# Designing a minibinder against ribonuclease H

A phenylalanine on a β-strand of ribonuclease H offered a flat, nonpolar surface for a helix to lie on. The enzyme, here from Alphaproteobacteria, was the target of a helical minibinder of 92 residues.

Target sequence: MKTTAFENLNCIIYTDGACLGNPGKGGWAAVIIEPSGEREIVGCEKFTTNNRMELMAVIRALKEIKPNSQISLFSDSKYVIDGITKWIKNWKMNNWQTASKKQIKNLDLWKDLDELTSKFEITWNWVKGHSTDEYNNKVDRLARNEAERII

Starting binder: PPPSLEALERMLLIYARAFRHAAQNGGQQYTQQQIELADAFADAVQRMYQRRAERAARLGDDGDDEAARRQREEDEDDLEEAMEMYRRLRRF

The predicted pose of the binder on its target:
């Protein structure tokens, strides 16, 4: 067997968050796909926002992955994708403040995410929500189901 | 243990769809060359899938160890071709 056939084909992650009301009951989900197999993780919070659940999905998924792994992460959240690929650089340069020196929303989660991402080589991919992508549709359904299960 | 060709094929199918969707919905940041490579990758992955299925059907239950080994080598060659396109595309 050729040893290079799968050398750079490590880990695929799809994430999504959902909220029944904003704020309100929330759920998050991730689907983790590796050469060894595929698995799902989910969670919920009784009172949260959609953007917090989107961030939580990514954070919790990355905690499941061995350090120094190569990851391709897929999300339909422009908030998450733009934040991590565009905004976070300026926030860190400005001591975690906006350009107008105001407090950044969800700063606790952004700091957690920034620390986690330093452990990996991540390619961030935005995907169109509510499309024909079966894994994005799956993770959306999982997140909504978790929010709906809260009593 | 090494991953199965089926698992790797599934991952490449996911990547092929994702790159094609990104190229279609990524706006002005994708060159025509990148779009064409995403399409070529999707075609290569589909061809790999089809060839593997055809080889498996011909081998059936009556293949010997040598025939099975040759088939795996051919499947792995197709995988490496698809992997090369994947490596070019992952830098989006």
């Amino acid at each position: 067997m050729k040893t290079t056939a799968f050398e750079n084909l490590n880990c695929i992650i799809y994430t999504d968050g959902a909220c029944l009301g904003n704020p309100g009951k929330g759920g998050w989900a991730a689907v983790i796909i590796e050469p060894s197999g595929e698995r799902e993780i989910v969670g919920c919070e009784k009172f949260t926002t959609n953007n917090r659940m989107e961030l939580m999905a990514v954070i919790r998924a990355l905690k499941e992955i061995k350090p120094n792994s190569q990851i391709s992460l897929f999300s339909d959240s422009k908030y998450v994708i733009d934040g991590i690929t565009k905004w976070i650089k300026n926030w860190k340069m400005n001591n975690w403040q906006t350009a107008s020196k105001k407090q950044i929303k969800n700063l606790d989660l952004w700091k957690d995410l920034d620390e986690l991402t330093s452990k990996f080589e991540i390619t961030w991919n935005w995907v169109k929500g509510h499309s024909t992508d079966e894994y994005n549709n799956k993770v959306d359904r999982l997140a909504r189901n978790e929010a709906e299960r809260i009593i | 243990p090494p991953p199965s060709l089926e698992a790797l094929e599934r991952m490449l199918l996911i990547y092929a769809r994702a790159f094609r969707h990104a190229a279609q919905n990524g706006g002005q940041q994708y060159t025509q060359q990148q779009i064409e490579l995403a399409d070529a990758f999707a075609d290569a992955v589909q061809r790999m899938y089809q060839r593997r299925a055809e080889r498996a059907a011909r081998l059936g239950d009556d293949g010997d160890d040598e025939a099975a080994r040759r088939q795996r080598e051919e499947d792995e060659d197709d995988l490496e071709e698809a992997m090369e396109m994947y490596r070019r595309l992952r830098r989006f």

The binder's first helix crossed that residue, the target's Phe74, along with its Ile12 and Ile33, while the third helix lay near the target's N-terminus. Each step altered the incumbent, meaning the best design so far, and was compared with it. All structures and outcomes came from computation, and none from an assay.

## 1. Position 17

What tyrosine in place of Arg17 did, basically, was reduce predicted binding. The arginine had only grazed the target's Glu134, and the variant could not be placed reliably. Losing a positive charge near an acidic residue may have mattered, but so faint a contact explained little.

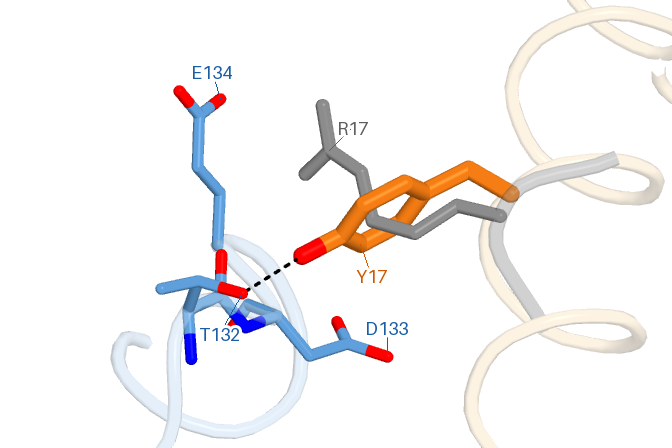
Tyrosine (orange) in place of Arg17 (gray), with the target's Thr132, Asp133 and Glu134 (blue). In every panel, a dashed line is a polar contact in that particular model; the text goes by what most predictions agree on, which may be fewer bonds.

## 2. Positions 14 and 76

Predicted binding after leucine in place of both Ile14 and Glu76 was weaker. Ile14 had nestled among the target's Ile12, Tyr14, Ile33 and Tyr135, whereas Glu76 scarcely reached its Lys2. No dependable complex emerged. Leucine branches differently from isoleucine and may have fitted poorly at 14, though either substitution could have been responsible.

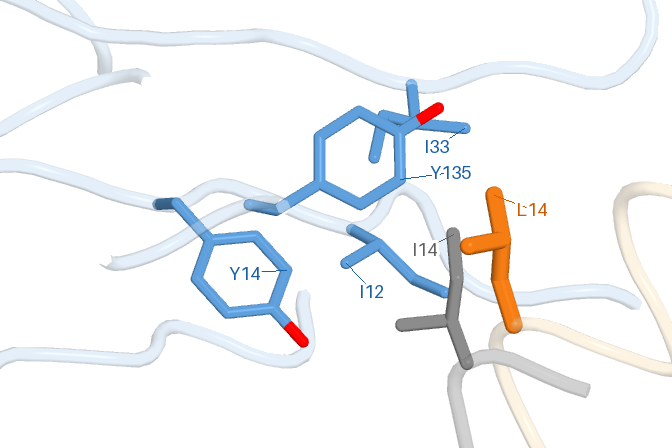
Leucine in place of Ile14, with the target's Ile12, Tyr14, Ile33 and Tyr135.

## 3. Positions 12 and 14

Relative to the incumbent, glutamine in place of Leu12 and arginine in place of Ile14 made the modelled interaction weaker. Leu12 had merely brushed the target's Leu9. The new arrangement was uncertain, but a long, charged side chain in Ile14's hydrophobic niche seemed the likelier problem.

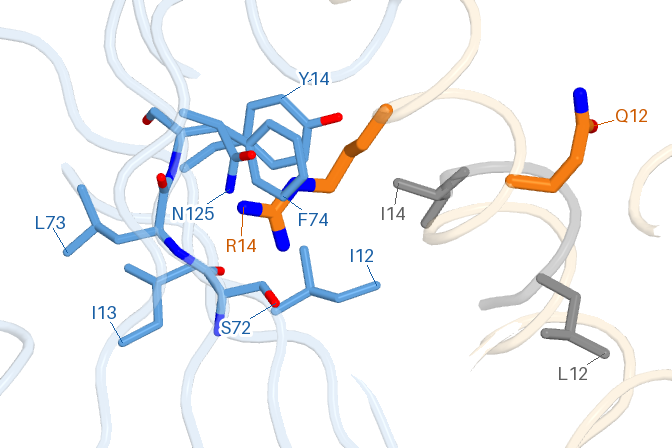
Glutamine in place of Leu12 and arginine in place of Ile14, overlaid on the earlier pose near the target's Ile12, Tyr14 and Phe74.

## 4. Positions 8 and 14

With valine in place of Leu8 and aspartate in place of Ile14, predicted binding went down. Leu8 had rested against the target's Phe6 and Pro35. No clear binding mode remained. Valine might have fallen short of that patch, and burying aspartate's charge would have been costly.

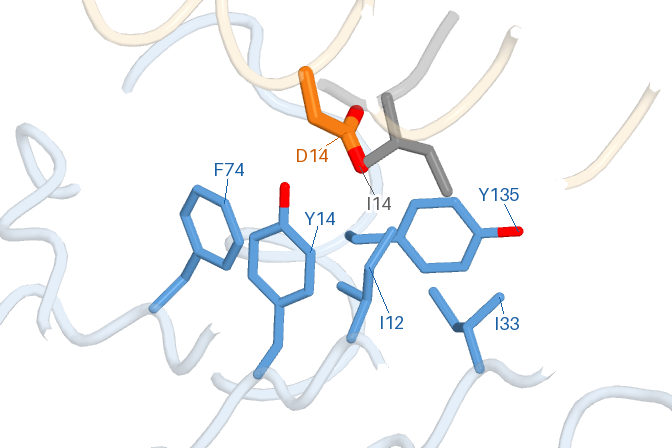
Aspartate in place of Ile14, overlaid on the earlier pose with the target's Ile12, Tyr14, Ile33 and Tyr135.

## 5. Positions 83 and 90

What histidine in place of Met83 and glutamine in place of Arg90 did was reduce computed binding. Met83 had covered the target's Ala5, Phe6 and Leu9, and Arg90 had hydrogen-bonded to its Gln70 and Asn8 backbone. The variant's placement was unresolved, possibly because the pair loosened the third helix's hold.

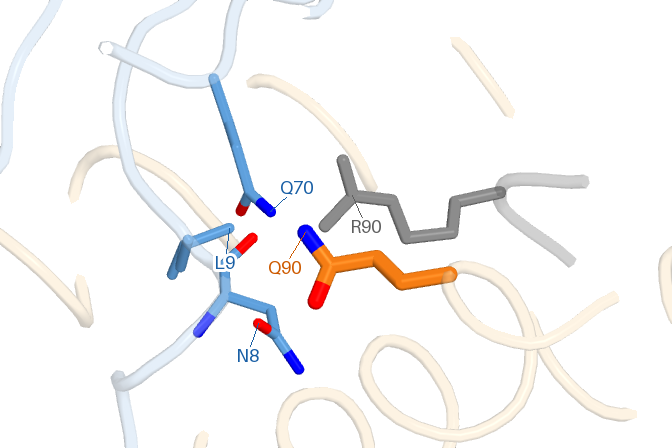
Glutamine in place of Arg90, overlaid on the earlier pose with the target's Asn8, Leu9 and Gln70.

## 6. Positions 14 and 21

Binding after lysine in place of Ile14 and tyrosine in place of His21 was predicted to be weaker. His21 had only skimmed the target's Thr132 and Asp133, and the new complex was ill defined. A charge among Ile14's nonpolar neighbours was again a plausible, unproven cause.

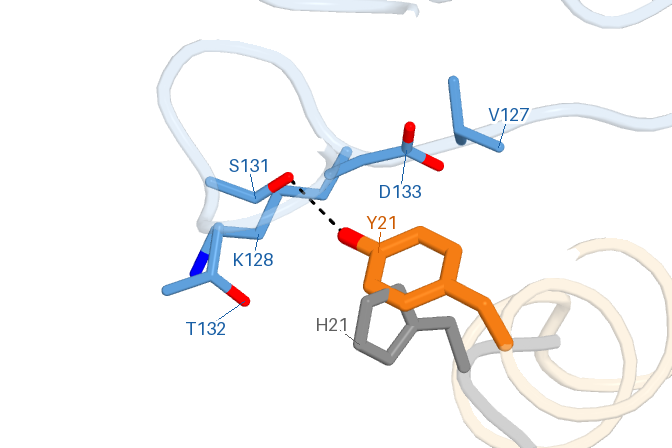
Tyrosine in place of His21, with the target's Ser131, Thr132 and Asp133.

## 7. Position 10

Relative to the incumbent, glutamate in place of Arg10 weakened the predicted interaction. Arg10 had sat at the fringe, just reaching the target's Glu38 and Tyr135. The variant found no reliable orientation, perhaps because the reversed charge repelled Glu38.

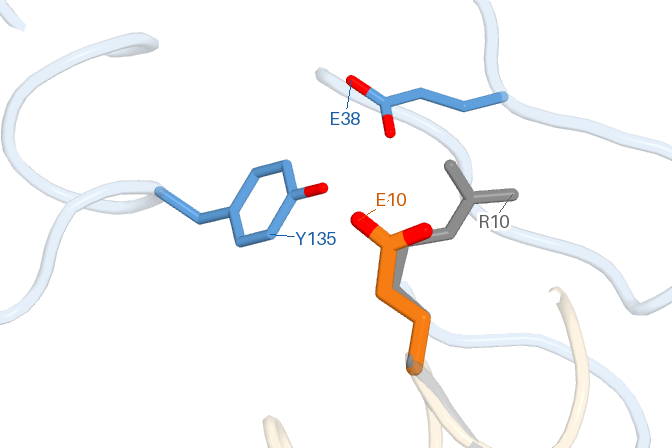
Glutamate in place of Arg10, overlaid on the earlier pose with the target's Glu38 and Tyr135.

## 8. Positions 25 and 86

With aspartate in place of Asn25 and glutamine in place of Tyr86, predicted binding went up. Asn25 had grazed the target's Trp126 and Lys128, whereas aspartate settled against Lys128, possibly helped by their opposite charges. Gln86 gave up tyrosine's contact with the target's Leu9.

Elsewhere, the binder's Arg90 gained a hydrogen bond to the target's Ser72, while its Tyr15 left the target's Leu9 and its Asp77 lost a salt bridge to Lys2. Neither substitution could be credited alone, and both entered the incumbent.

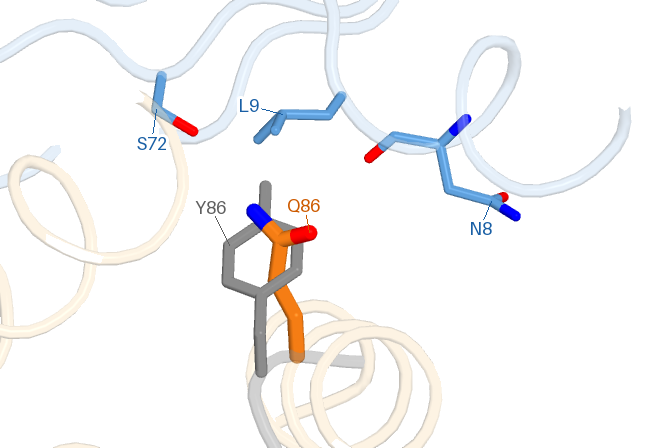
Glutamine in place of Tyr86, with the target's Asn8, Leu9 and Ser72.

## 9. Positions 7 and 35

What serine in place of Ala7 and proline in place of Ile35 did was sharply reduce predicted binding. Ala7 had leaned on the target's Pro35, while the binder's Ile35 had no lasting target contact. No trustworthy complex resulted. Proline lacks the backbone hydrogen that helices need and may have disrupted the second helix.

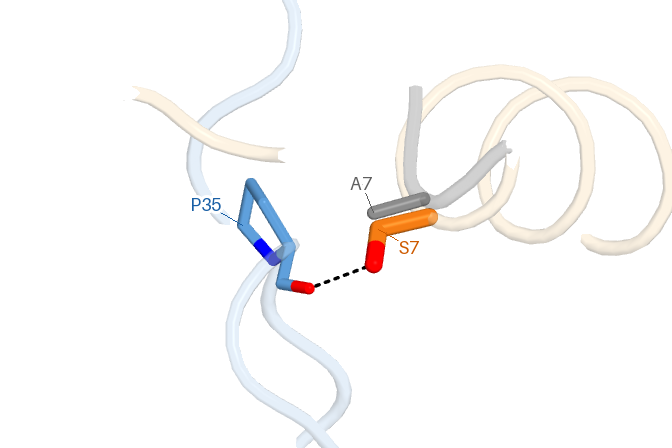
Serine in place of Ala7, with the target's Pro35.

## 10. Positions 15 and 18

Predicted binding after alanine in place of Tyr15 and serine in place of Ala18 was much weaker. Both original residues had touched the target's Phe74, and Tyr15 also met its Ser72. The variant's position was uncertain. Removing the ring may have left a central gap, although serine's share was unknown.

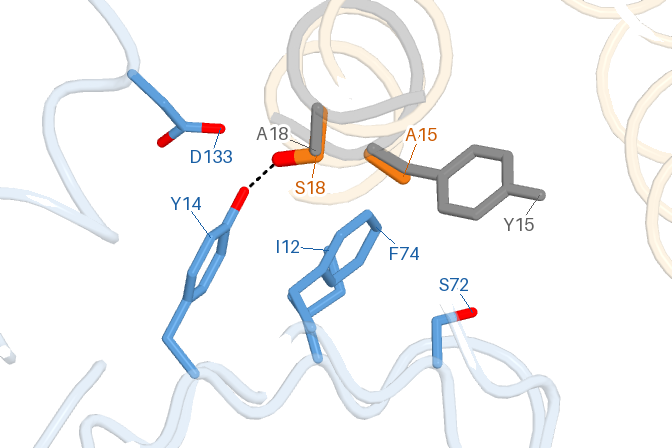
Alanine in place of Tyr15 and serine in place of Ala18, with the target's Ile12, Ser72 and Phe74.

## 11. Positions 11 and 25

Relative to the incumbent, phenylalanine in place of Met11 and glutamine in place of Asp25 made the modelled interaction stronger. Phenylalanine kept methionine's contacts with the target's Ile12, Ile33, Glu34 and Pro35 and added Phe6, Asn10 and Cys11, suggesting that a broad ring filled this hollow more fully.

Glutamine, longer than aspartate, stayed against the target's Lys128 and formed hydrogen bonds to its backbone and to Ser131. Either substitution might have driven the gain, and both were kept.

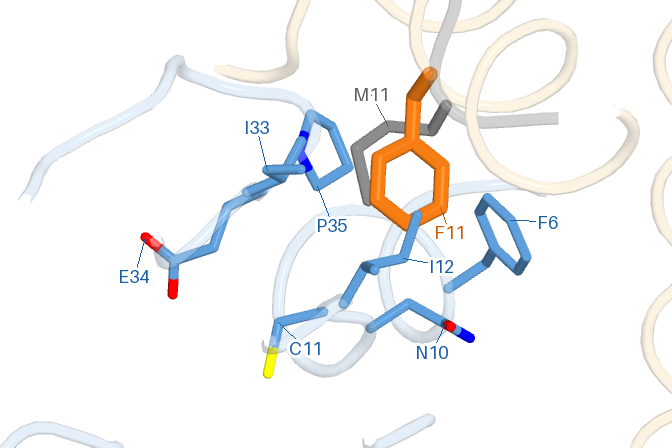
Phenylalanine in place of Met11, with the target's Phe6, Asn10, Ile12, Ile33 and Pro35.

## 12. Position 15

With leucine in place of Tyr15, computed binding went up. Leucine retained the contact with the target's Ile12 but gave up tyrosine's hydrogen bond to Ser72, and the binder's Gln25 slipped away from the target's Lys128. These losses did not explain the gain. Read beside step 10, it suggested that a medium-sized hydrophobic group suited this position. Leu15 joined the incumbent.

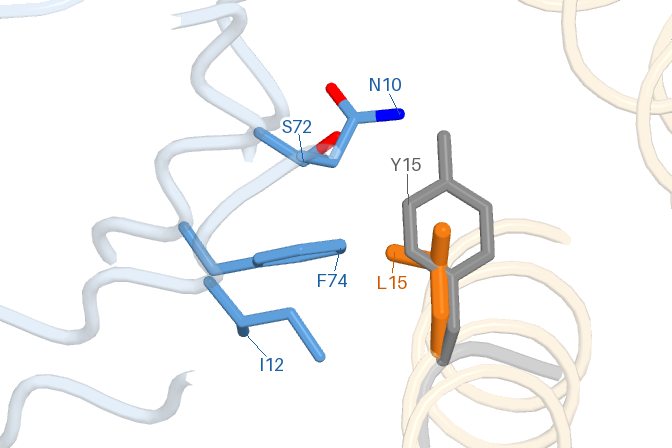
Leucine in place of Tyr15, with the target's Ile12, Ser72 and Phe74.

## 13. Positions 7 and 14

What tyrosine in place of Ala7 and valine in place of Ile14 did was greatly reduce predicted binding. Ala7 by then only brushed the target's Pro35, while Ile14 held its Ile12, Ile33 and Tyr135. The variant could not be positioned convincingly. Tyrosine may have crowded the interface, or valine underfilled the niche.

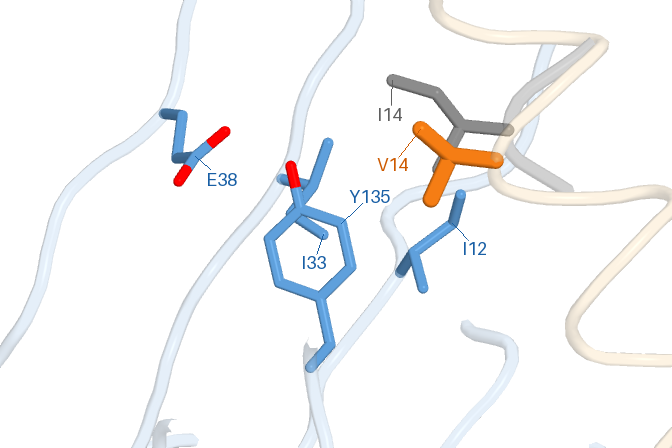
Valine in place of Ile14, with the target's Ile12, Ile33 and Tyr135.

## 14. Position 3

Predicted binding after threonine in place of Pro3 was about the same. Threonine stayed against the target's Pro35 and exchanged contact with Phe6 for a hydrogen bond to Glu7. At this loop position the trade appeared roughly even, and the incumbent kept its proline.

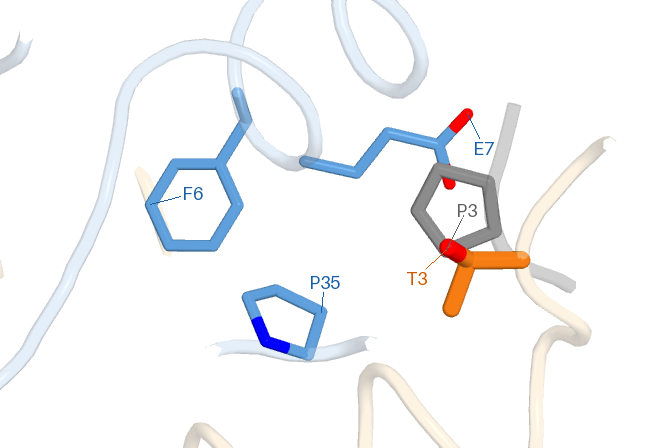
Threonine in place of Pro3, with the target's Phe6, Glu7 and Pro35.

## 15. Positions 3 and 14

Relative to the incumbent, aspartate in place of Pro3 and glutamine in place of Ile14 made the predicted interaction far weaker. No credible arrangement was found. Glutamine brought a polar amide to Ile14's hydrophobic niche, and aspartate, replacing a residue that touched the target's Phe6 and Pro35, might have repelled its nearby Glu7.

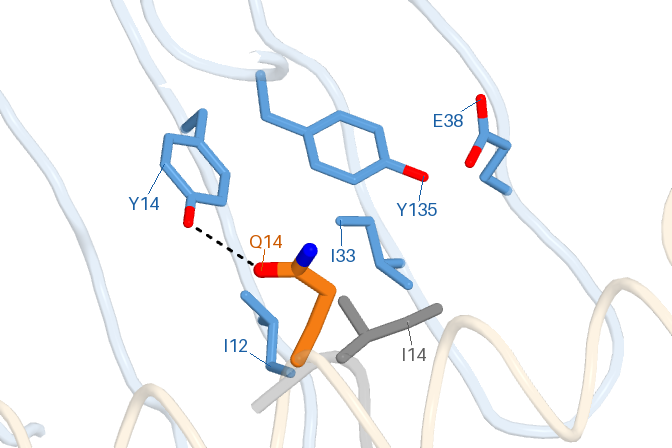
Glutamine in place of Ile14, with the target's Ile12, Tyr14, Ile33 and Tyr135.

## 16. Positions 18 and 19

With serine in place of Ala18 and tyrosine in place of Phe19, predicted binding went up. Each added a hydroxyl while preserving contact with the target's Phe74. Ser18 hydrogen-bonded to the target's Tyr14, and Tyr19 to its Ser72 and Thr123 while still touching Asn125. Both were carried forward, their contributions unseparated. Serine's presence here pointed toward Ala15 as the liability in step 10, though the background had changed.

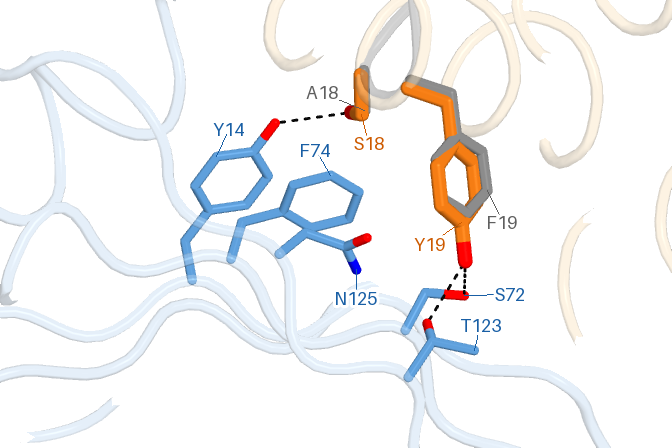
Serine in place of Ala18 and tyrosine in place of Phe19, with the target's Tyr14, Ser72, Phe74 and Thr123.

## 17. Positions 8 and 18

What asparagine in place of Leu8 and arginine in place of Ser18 did was reduce modelled binding. Asn8 kept the target's Phe6 but lost Pro35. Arg18 traded the hydrogen bond to the target's Tyr14 for a salt bridge to Asp133 and contact with Tyr135. Meanwhile the binder's Ile14 parted from the target's Ile33 and Tyr135, so the lost packing may have outweighed the salt bridge.

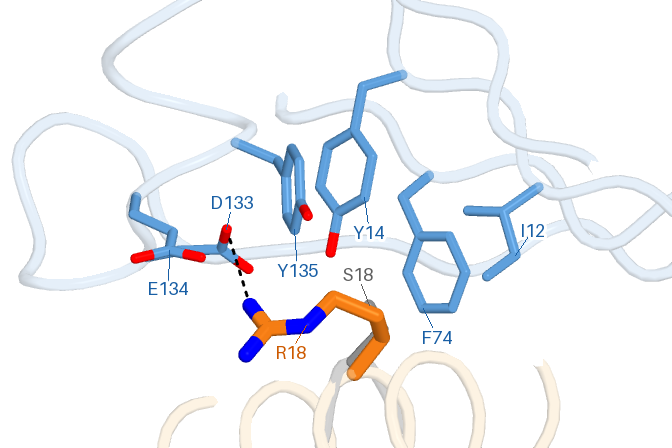
Arginine in place of Ser18, with the target's Tyr14, Phe74, Asp133 and Tyr135.

## 18. Positions 18 and 76

Predicted binding after glycine in place of Ser18 and aspartate in place of Glu76 was weaker. Asp76 preserved contact with the target's Met1, but Gly18 lost the hydrogen bond to its Tyr14 and hardly reached that ring or Phe74. Glycine, which also tends to destabilize helices, was the likelier cause.

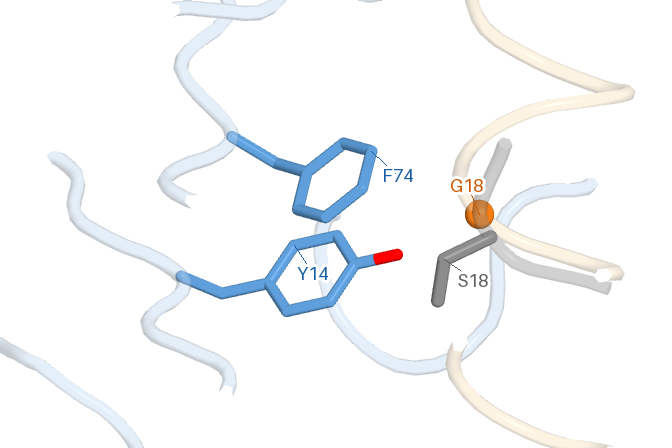
Glycine in place of Ser18, with the target's Tyr14 and Phe74.

## What the target wanted

The best design came from step 16 and carried Phe11, Leu15, Ser18, Tyr19, Gln25 and Gln86. Its complex was modelled with confidence, and its predicted binding was far stronger than at the start.

Final binder: PPPSLEALERFLLILARSYRHAAQQGGQQYTQQQIELADAFADAVQRMYQRRAERAARLGDDGDDEAARRQREEDEDDLEEAMEMQRRLRRF

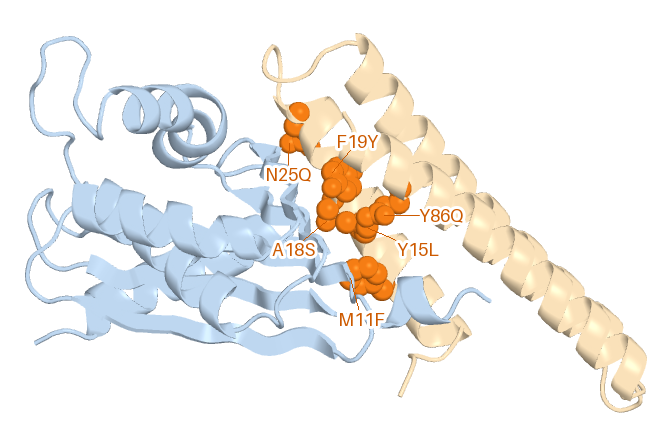
The final complex, with the target pale blue, the binder pale orange and side chains that differ from the start as orange spheres.

The predictions favored a hydrophobic stripe along the first helix: Leu8 against the target's Phe6 and Pro35, an aromatic ring at 11 over its Ile12 and Ile33, and isoleucine at 14 and leucine at 15 beside its Ile12. Every variant lacking Ile14 fared worse, although each carried a second substitution.

Around the target's Phe74, they favored side chains that combined packing with hydrogen bonding: a small serine at 18 for its Tyr14, and a tyrosine at 19 for its Ser72 and Thr123. Polar residues completed the rim, with Gln25 bonding to the target's Thr132, Gln86 to its Asn10, and Arg90 to its Ser72 and nearby backbone.

The predictions disfavored replacing the peripheral Arg10 with glutamate or Arg17 with tyrosine. On the less certain evidence of paired substitutions, they also argued against polar or charged groups at 14, alanine at 15, glycine or arginine at 18, smaller or polar residues at 8, and proline within the second helix.